Our target was the Cys-tRNA(Pro)/Cys-tRNA(Cys) deacylase, represented by this sequence: MSRKTKNPHQSHRNGATPAVTTLEKAGVEFTVRTFHHDPGVASYGHEAAAALDFPSQRICKTLLVELEGGSRGGHMGVVVVPVTAMLDLKSVASAFAAKKATMADPGAAERSTGYVVGGISPLGQKKRLPTVVDASVTQEPSILVSGGRRGFDVELAPGDLVSLLDATVADVGRPDPRH

Our starting design was a minibinder of 77 residues: MKRYKVVVQVDNADEAEELKERIKEVESKAEFEMAIDFLQIYYDGDPEAIIELLKEMGKTFWVYEDGKLVMKMLAED

In silico complex, binder last:
Amino acid sequence: MSRKTKNPHQSHRNGATPAVTTLEKAGVEFTVRTFHHDPGVASYGHEAAAALDFPSQRICKTLLVELEGGSRGGHMGVVVVPVTAMLDLKSVASAFAAKKATMADPGAAERSTGYVVGGISPLGQKKRLPTVVDASVTQEPSILVSGGRRGFDVELAPGDLVSLLDATVADVGRPDPRH
Amino acid sequence: MKRYKVVVQVDNADEAEELKERIKEVESKAEFEMAIDFLQIYYDGDPEAIIELLKEMGKTFWVYEDGKLVMKMLAED
């Protein structure tokens, strides 16, 4: 069972990441949330939601895409959606003004961001990339994004995330077809 | 002996668990790690049986040999 670790003014002392450093430098209010992540568990969203007592629709994942065509063709983009959603790649392409989007090569995503796949934060990445945040995320009073490794999340207001990233807000996620 | 990592895009936890079961049937020594929308498969040896299975299932996946990308397969929809 994970334990909430919180100390907004002292969150840095438990393990700095580029994401945490970015938030501290910007003066953004945030709370560090940690839990024990079992790498064998397939549903990170359910694991995190249960461990943190946090609604799963407010827990986000960060994915990289490769873009083809349009003004951003030949580049990667960052997409932030709830863990309960799948990417709609056609909507993603449209949000980036590209003709096509595909999931990025995981190795390239790690090299670009400086994070490990599965723990990529939208914050503090090595390279600045255009970012889209799913519109559903912006309707929540607070959200979780990765703080730079699995089981290490940061809670912040979605408006602060969008502002820090200079993100485009668009409908790019769709519900996971359960059953 | 070369080390392989195969990263497969999965849509949900049920798909990931089904895929683990299928892969264990062809390569019982494969090891697995979940990474959000990806199932990561680690294998010391020839991953041909794993690769053929993923192609038959129409999966999007990447194959790394000793850390170097050697194959990329994008699913059609």
């Amino acid at each position: 069972m994970s334990r909430k670790t919180k100390n907004p003014h002292q969150s840095h002392r438990n393990g700095a990441t580029p994401a945490v450093t970015t938030l501290e430098k910007a003066g953004v209010e945030f709370t560090v949330r940690t839990f024990h992540h079992d790498p064998g568990v397939a549903s990170y969203g359910h694991e995190a939601a249960a461990a943190l007592d946090f609604p799963s629709q407010r827990i986000c994942k960060t994915l990289l895409v490769e873009l083809e065509g349009g003004s951003r063709g030949g580049h990667m983009g960052v997409v932030v959606v709830p863990v309960t959603a799948m990417l709609d790649l056609k909507s993603v392409a449209s949000a980036f003004a590209a003709k096509k989007a595909t999931m990025a090569d995981p190795g390239a995503a790690e090299r670009s961001t400086g994070y490990v796949v599965g723990g990529i934060s939208p914050l503090g990445q090595k390279k600045r990339l255009p970012t889209v945040v799913d519109a559903s995320v912006t309707q929540e009073p607070s959200i979780l994004v990765s703080g730079g490794r699995r089981g290490f999340d940061v809670e912040l207001a979605p408006g602060d995330l969008v502002s820090l990233l200079d993100a485009t807000v668009a409908d790019v996620g769709r519900p996971d077809p359960r059953h | 002996m070369k080390r392989y990592k195969v990263v497969v895009q999965v849509d949900n936890a049920d798909e990931a668990e089904e895929l683990k079961e299928r892969i264990k049937e062809v390569e019982s020594k494969a090891e697995f790690e979940m990474a959000i929308d990806f199932l990561q498969i680690y294998y010391d040896g020839d991953p041909e049986a794993i690769i053929e299975l993923l192609k038959e299932m129409g999966k999007t996946f990447w194959v790394y040999e000793d850390g170097k990308l050697v194959m990329k397969m994008l699913a059609e929809d």

At one side of the site, the binder's first helix and second strand met the target loop from Pro39 to Tyr44. Binder Ala35, Ile36, Asp37 and Phe38 turned across target Lys61, Val117 and Gly118, and the binder's fourth strand lay along target Met103 to Gly107. These structures, like every binding outcome here, came from computer prediction, not measurement. Each variant was made from the best design at that point, the parent sequence.

## Variant 1: positions 37 and 64

The replacements p.Asp37Tyr/p.Tyr64Leu were predicted to weaken binding greatly. In the parent sequence, loop residue Asp37 formed a salt bridge with target Lys61, and Tyr64 hydrogen-bonded to target Asp105 and the Gly107 backbone. The variant could not be placed reliably on the target. Losing both the charge and the hydroxyl was a plausible cause, though their effects could not be separated.

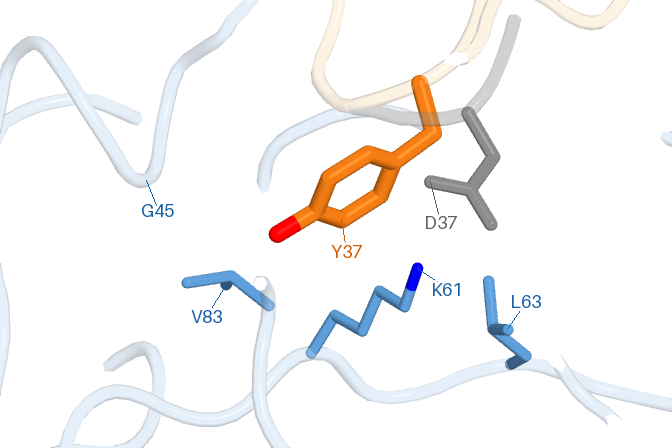
Binder p.Asp37Tyr near target Lys61, Leu63 and Val83, with the old side chain gray, the new one orange and target residues blue. Dashes in these pictures mark polar contacts in a single prediction; some don't hold up in repeat predictions, and the text doesn't count them.

## Variant 2: positions 11 and 35

With p.Asp11Glu/p.Ala35Pro, predicted binding weakened. Binder position 11, in a loop, still touched target Met86, and position 35 still touched target Val117. Nearby, binder Ile36 traded target Gly118 for Val83, and binder Ala13 lost target Ala42. Proline restricts the backbone and may have distorted the second strand, although it was not tested alone.

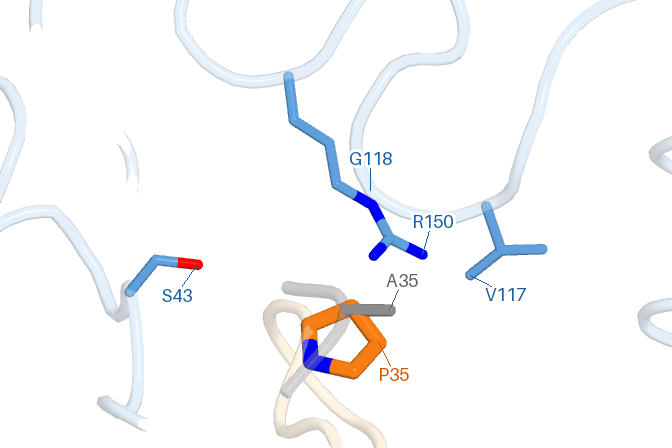
Binder p.Ala35Pro beside target Ser43, Val117, Gly118 and Arg150.

## Variant 3: positions 16 and 74

Next came p.Ala16Ile/p.Leu74Trp, which was predicted to weaken binding. Both larger side chains turned glancing contacts into real packing: Ile16, in the first helix, against target Ala42, and loop residue Trp74 against target Thr102. But binder Ala13 lost its hold on Ala42, so added bulk may have displaced existing packing.

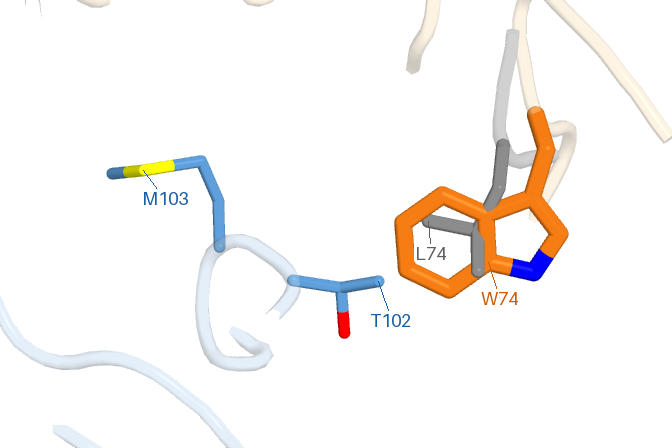
Binder p.Leu74Trp beside target Thr102 and Met103.

## Variant 4: positions 7 and 17

The pair p.Val7Asp/p.Glu17Ala also weakened binding in the prediction. On the first strand, Asp7 still met target Pro106, but it set a charge against a nonpolar ring that probably suited valine better. In the first helix, Ala17 no longer reached target Ala42 as glutamate had. Either change could have been responsible.

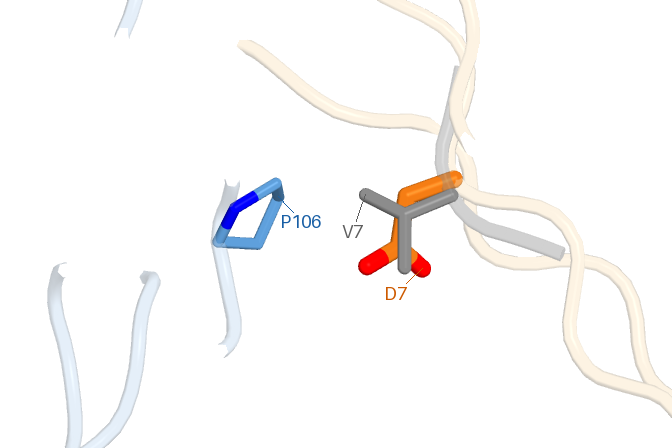
Binder p.Val7Asp next to target Pro106.

## Variant 5: positions 33 and 35

On the second strand, p.Glu33Asp/p.Ala35Val was predicted to weaken binding sharply. The shorter Asp33 kept the salt bridge to target Arg150 but lost target Pro39, while Val35 touched target Gly118 as well as Val117. Target Tyr44 lost binder Ile36 and met binder Val10 and Asn12 instead, and binder Ala13 and Tyr64 each lost some packing. Such scattered changes suggested that the binder had shifted, perhaps to accommodate the branched valine.

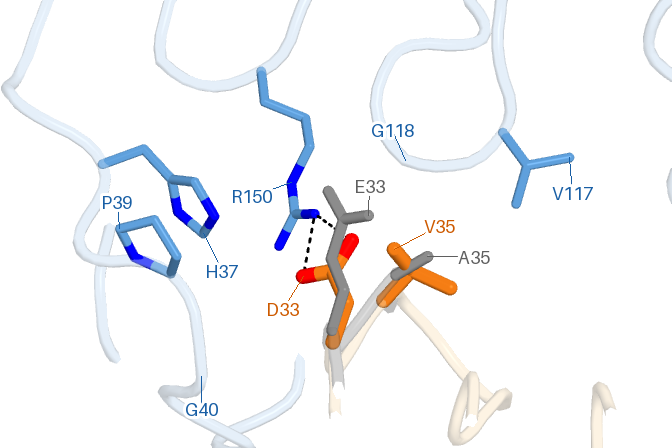
Binder p.Glu33Asp/p.Ala35Val among target Pro39, Val117, Gly118 and Arg150.

## Variant 6: positions 11 and 13

The replacements p.Asp11Asn/p.Ala13Pro were predicted to strengthen binding, and both entered the parent sequence. Asn11 kept the contact with target Met86 while shedding a charge. Pro13 retained alanine's packing against target Ala42 and Ser43 and added target His179. Proline often fits well at the start of a helix, so it may have steadied this one while widening the contact, but neither replacement could be credited alone.

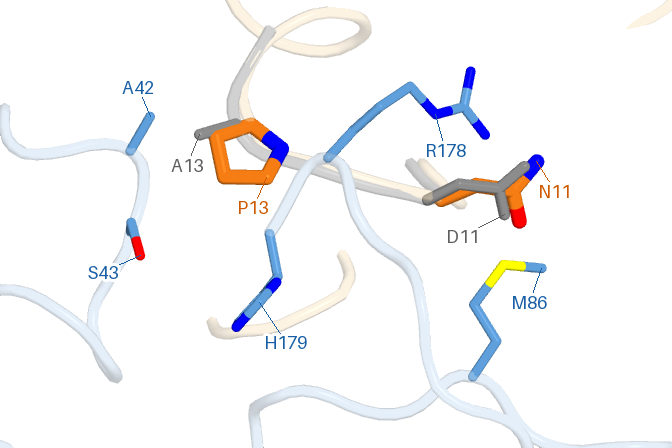
Binder p.Asp11Asn/p.Ala13Pro with target Ala42, Ser43, Met86 and His179.

## Variant 7: positions 19 and 34

Predicted binding was essentially unchanged by p.Leu19Val/p.Met34Leu, and the parent sequence stood. Position 19, in the first helix, made no lasting target contact either way. Met34 had rested against target Val41 and Ala42, its backbone hydrogen-bonded to target Arg150, whereas Leu34 only grazed target Ala42 to Tyr44. New contacts elsewhere, including a hydrogen bond from binder Asn12 to target Asp176, may have offset the loss.

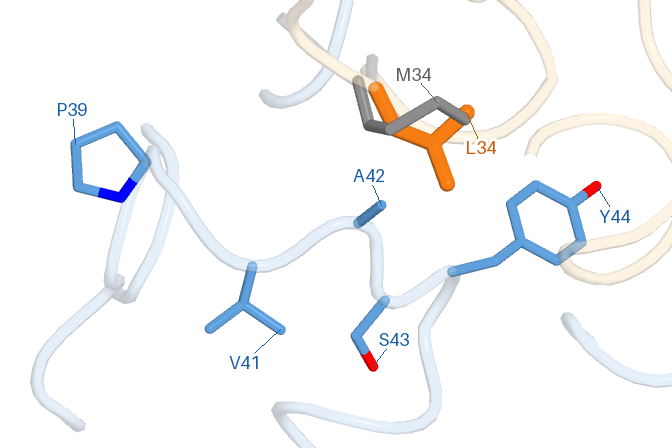
Binder p.Met34Leu along target Pro39, Val41, Ala42, Ser43 and Tyr44.

## Variant 8: positions 34 and 36

For p.Met34Leu/p.Ile36Gly, the prediction was weaker binding. Leu34 lay against target Ala42 and Ser43, without methionine's links to Val41 and Arg150. Binder Ile36 had nestled against target Tyr44, Lys61 and Gly118, but glycine merely brushed Tyr44 and Gly118. Since Leu34 had been tolerated in variant 7, the likelier cause was the glycine, which removes a hydrophobic side chain and loosens a loop.

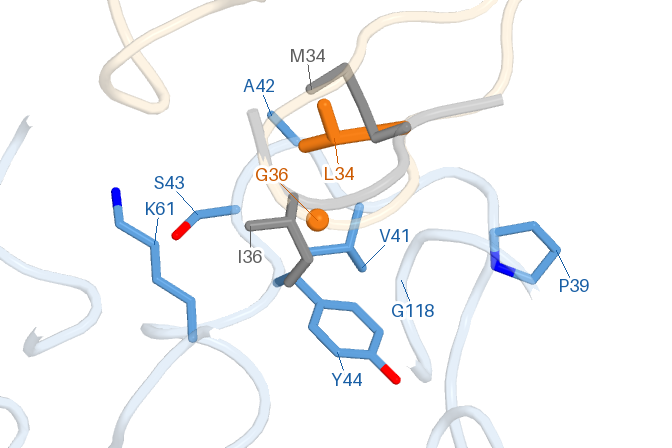
Binder p.Met34Leu/p.Ile36Gly with target Ala42, Tyr44, Lys61 and Gly118.

## Variant 9: positions 35 and 36

The neighbouring replacements p.Ala35Ile/p.Ile36Leu were predicted to weaken binding severely. No dependable arrangement of the complex emerged, so there were no new contacts to inspect. Binder Ala35 had sat against target Val117, and proline, valine and isoleucine there had now all appeared in poorer variants. That suggested room for only a small residue, though each came with another replacement, here one that reshaped the side chain facing target Tyr44.

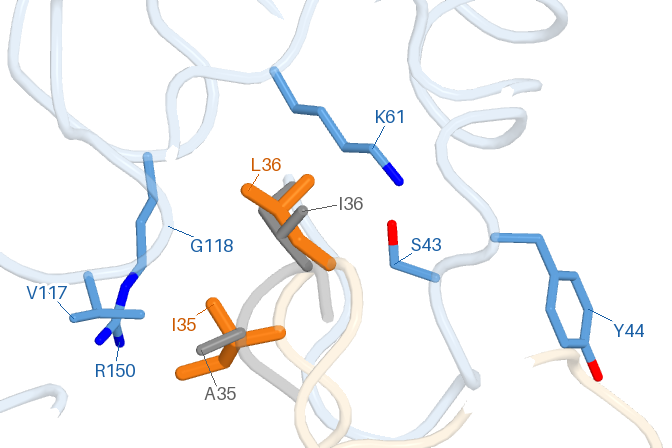
Binder p.Ala35Ile/p.Ile36Leu near target Tyr44, Lys61, Val117 and Gly118.

## Variant 10: positions 9 and 14

With p.Gln9Tyr/p.Asp14Glu, predicted binding strengthened, and this became the parent sequence. On the first strand, Gln9 had scarcely reached target Met103, whereas Tyr9 packed against it. Binder Phe38 exchanged Met103 for target Pro106, and binder Glu33 picked up target Pro39. Position 14, in the first helix, only skimmed target Arg178 before and after. Aromatic rings pair well with methionine, so the contacts pointed toward the tyrosine, although no variant isolated it.

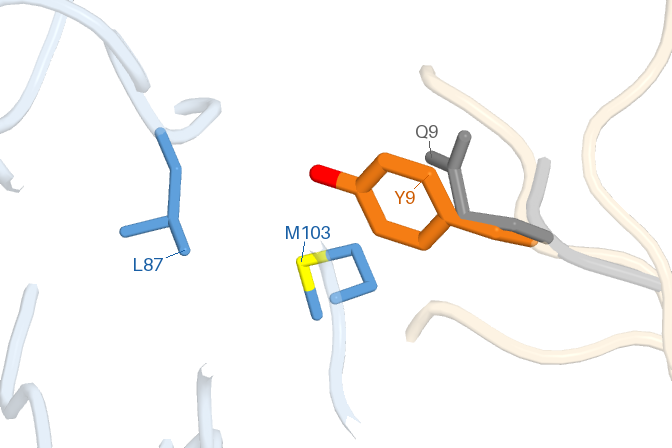
Binder p.Gln9Tyr beside target Leu87 and Met103.

## Variant 11: positions 14 and 72

The pair p.Glu14Ile/p.Lys72Asn left predicted binding about where it was and was not kept. Ile14 made fuller contact with target Arg178 than glutamate had. On the fifth strand, Asn72 gave up lysine's salt bridge with target Glu66. The gain and loss may have cancelled, or neither may have mattered much.

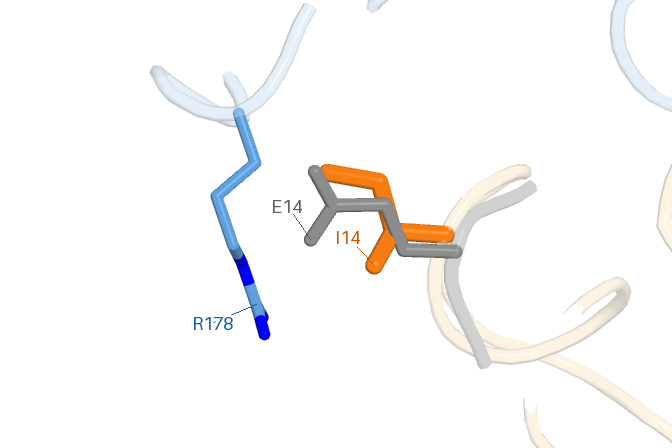
Binder p.Glu14Ile next to target Arg178.

## Variant 12: positions 34 and 36

Applied to the newer parent sequence, p.Met34Leu/p.Ile36Gly was again predicted to weaken binding. Here Met34 had also shared a backbone hydrogen bond with target Pro39, while Leu34 contacted only target Ser43. Gly36 lost target Lys61 and hardly reached Tyr44 or Gly118. Binder Glu17 and Glu33 lost their packing on target Ala42 and Pro39, consistent with a looser fit along that whole loop.

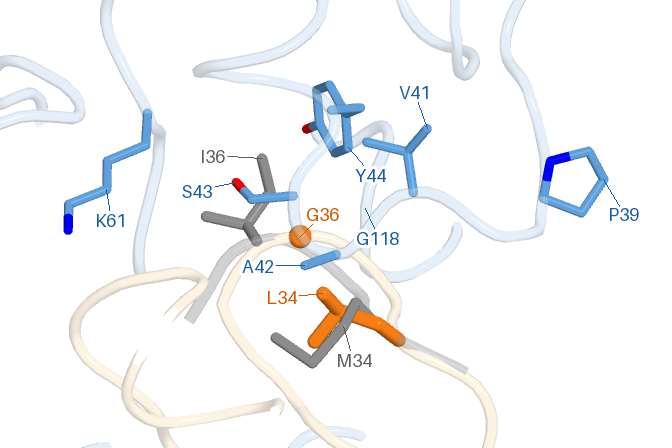
Binder p.Met34Leu/p.Ile36Gly among target Pro39, Ser43, Tyr44 and Lys61.

## Variant 13: positions 34 and 74

Weaker binding was predicted for p.Met34Leu/p.Leu74His. Leu34 kept target Ala42 but lost Val41 and the backbone hydrogen bonds with target Pro39 and Arg150. The more polar His74 only grazed target Thr102, where leucine had packed. Given variant 7, Leu34 could not simply be blamed: the cost may have come from His74, the combination or the changed parent sequence.

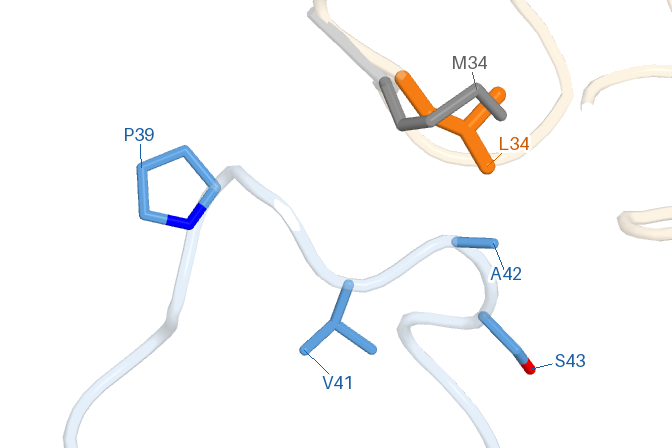
Binder p.Met34Leu beside target Pro39, Val41, Ala42 and Ser43.

## Variant 14: positions 49 and 62

The replacements p.Ala49Lys/p.Trp62Phe were predicted to weaken binding. Position 49, in the second helix, had no stable target contact in either form. On the fourth strand, Trp62 had spanned target Met103 to Pro106, and the smaller phenylalanine lost Met103. Binder Phe38 also lost Pro106, and binder Glu14 came near the like charge of target Asp176. Reduced aromatic coverage was a reasonable explanation, though Lys49 could have acted indirectly.

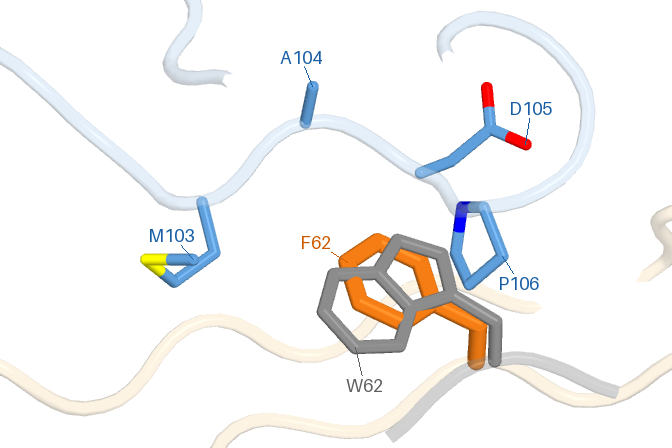
Binder p.Trp62Phe along target Met103, Ala104, Asp105 and Pro106.

## Variant 15: positions 2 and 11

The loop replacements p.Lys2Tyr/p.Asn11His made no appreciable difference to predicted binding and were not kept. Neither residue at position 2 engaged the target steadily. His11 still touched target Met86 but lacked the hydrogen bond from Asn11's backbone to target His179, while binder Asp37 gained target Leu63. That bond therefore seemed dispensable or easily compensated.

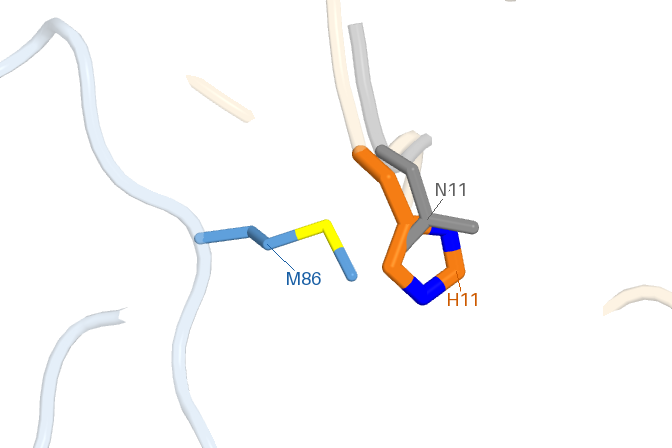
Binder p.Asn11His next to target Met86.

## The resulting design and what the target wanted

The best design was variant 10, carrying p.Gln9Tyr/p.Asp11Asn/p.Ala13Pro/p.Asp14Glu, which together were predicted to strengthen binding greatly over the start. Its sequence was: MKRYKVVVYVNNPEEAEELKERIKEVESKAEFEMAIDFLQIYYDGDPEAIIELLKEMGKTFWVYEDGKLVMKMLAED

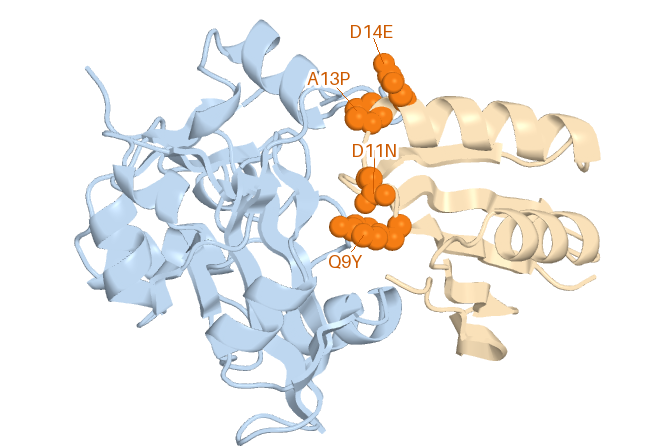
The whole final complex, with the target pale blue, the binder pale orange and side chains that differ from the start as orange spheres.

So what did this target want? The predictions favored a closely fitted segment at binder positions 33 to 38. It had a glutamate long enough to reach both target Pro39 and Arg150, a methionine along target Val41 and Ala42, and a small alanine against target Val117. Then came a hydrophobic isoleucine against target Tyr44, an aspartate paired with target Lys61, and a phenylalanine that was never varied.

Across target Met103 to Gly107, they favored broad aromatic coverage from binder Tyr9, Trp62 and the hydrogen-bonding Tyr64, flanked by nonpolar Val7 and Leu74. Near the start of the binder's first helix, they favored Pro13 together with Asn11, where histidine was also tolerated.

They disfavored variants with bulk or proline at binder position 35, glycine at 36, a smaller ring at 62, a charge at 7, tryptophan or histidine at 74, or loss of the polar contacts at 37 and 64. Because replacements always came in pairs, each of these preferences remained an inference. Extra contact alone was not enough: the favored designs added packing while keeping the central segment's fit.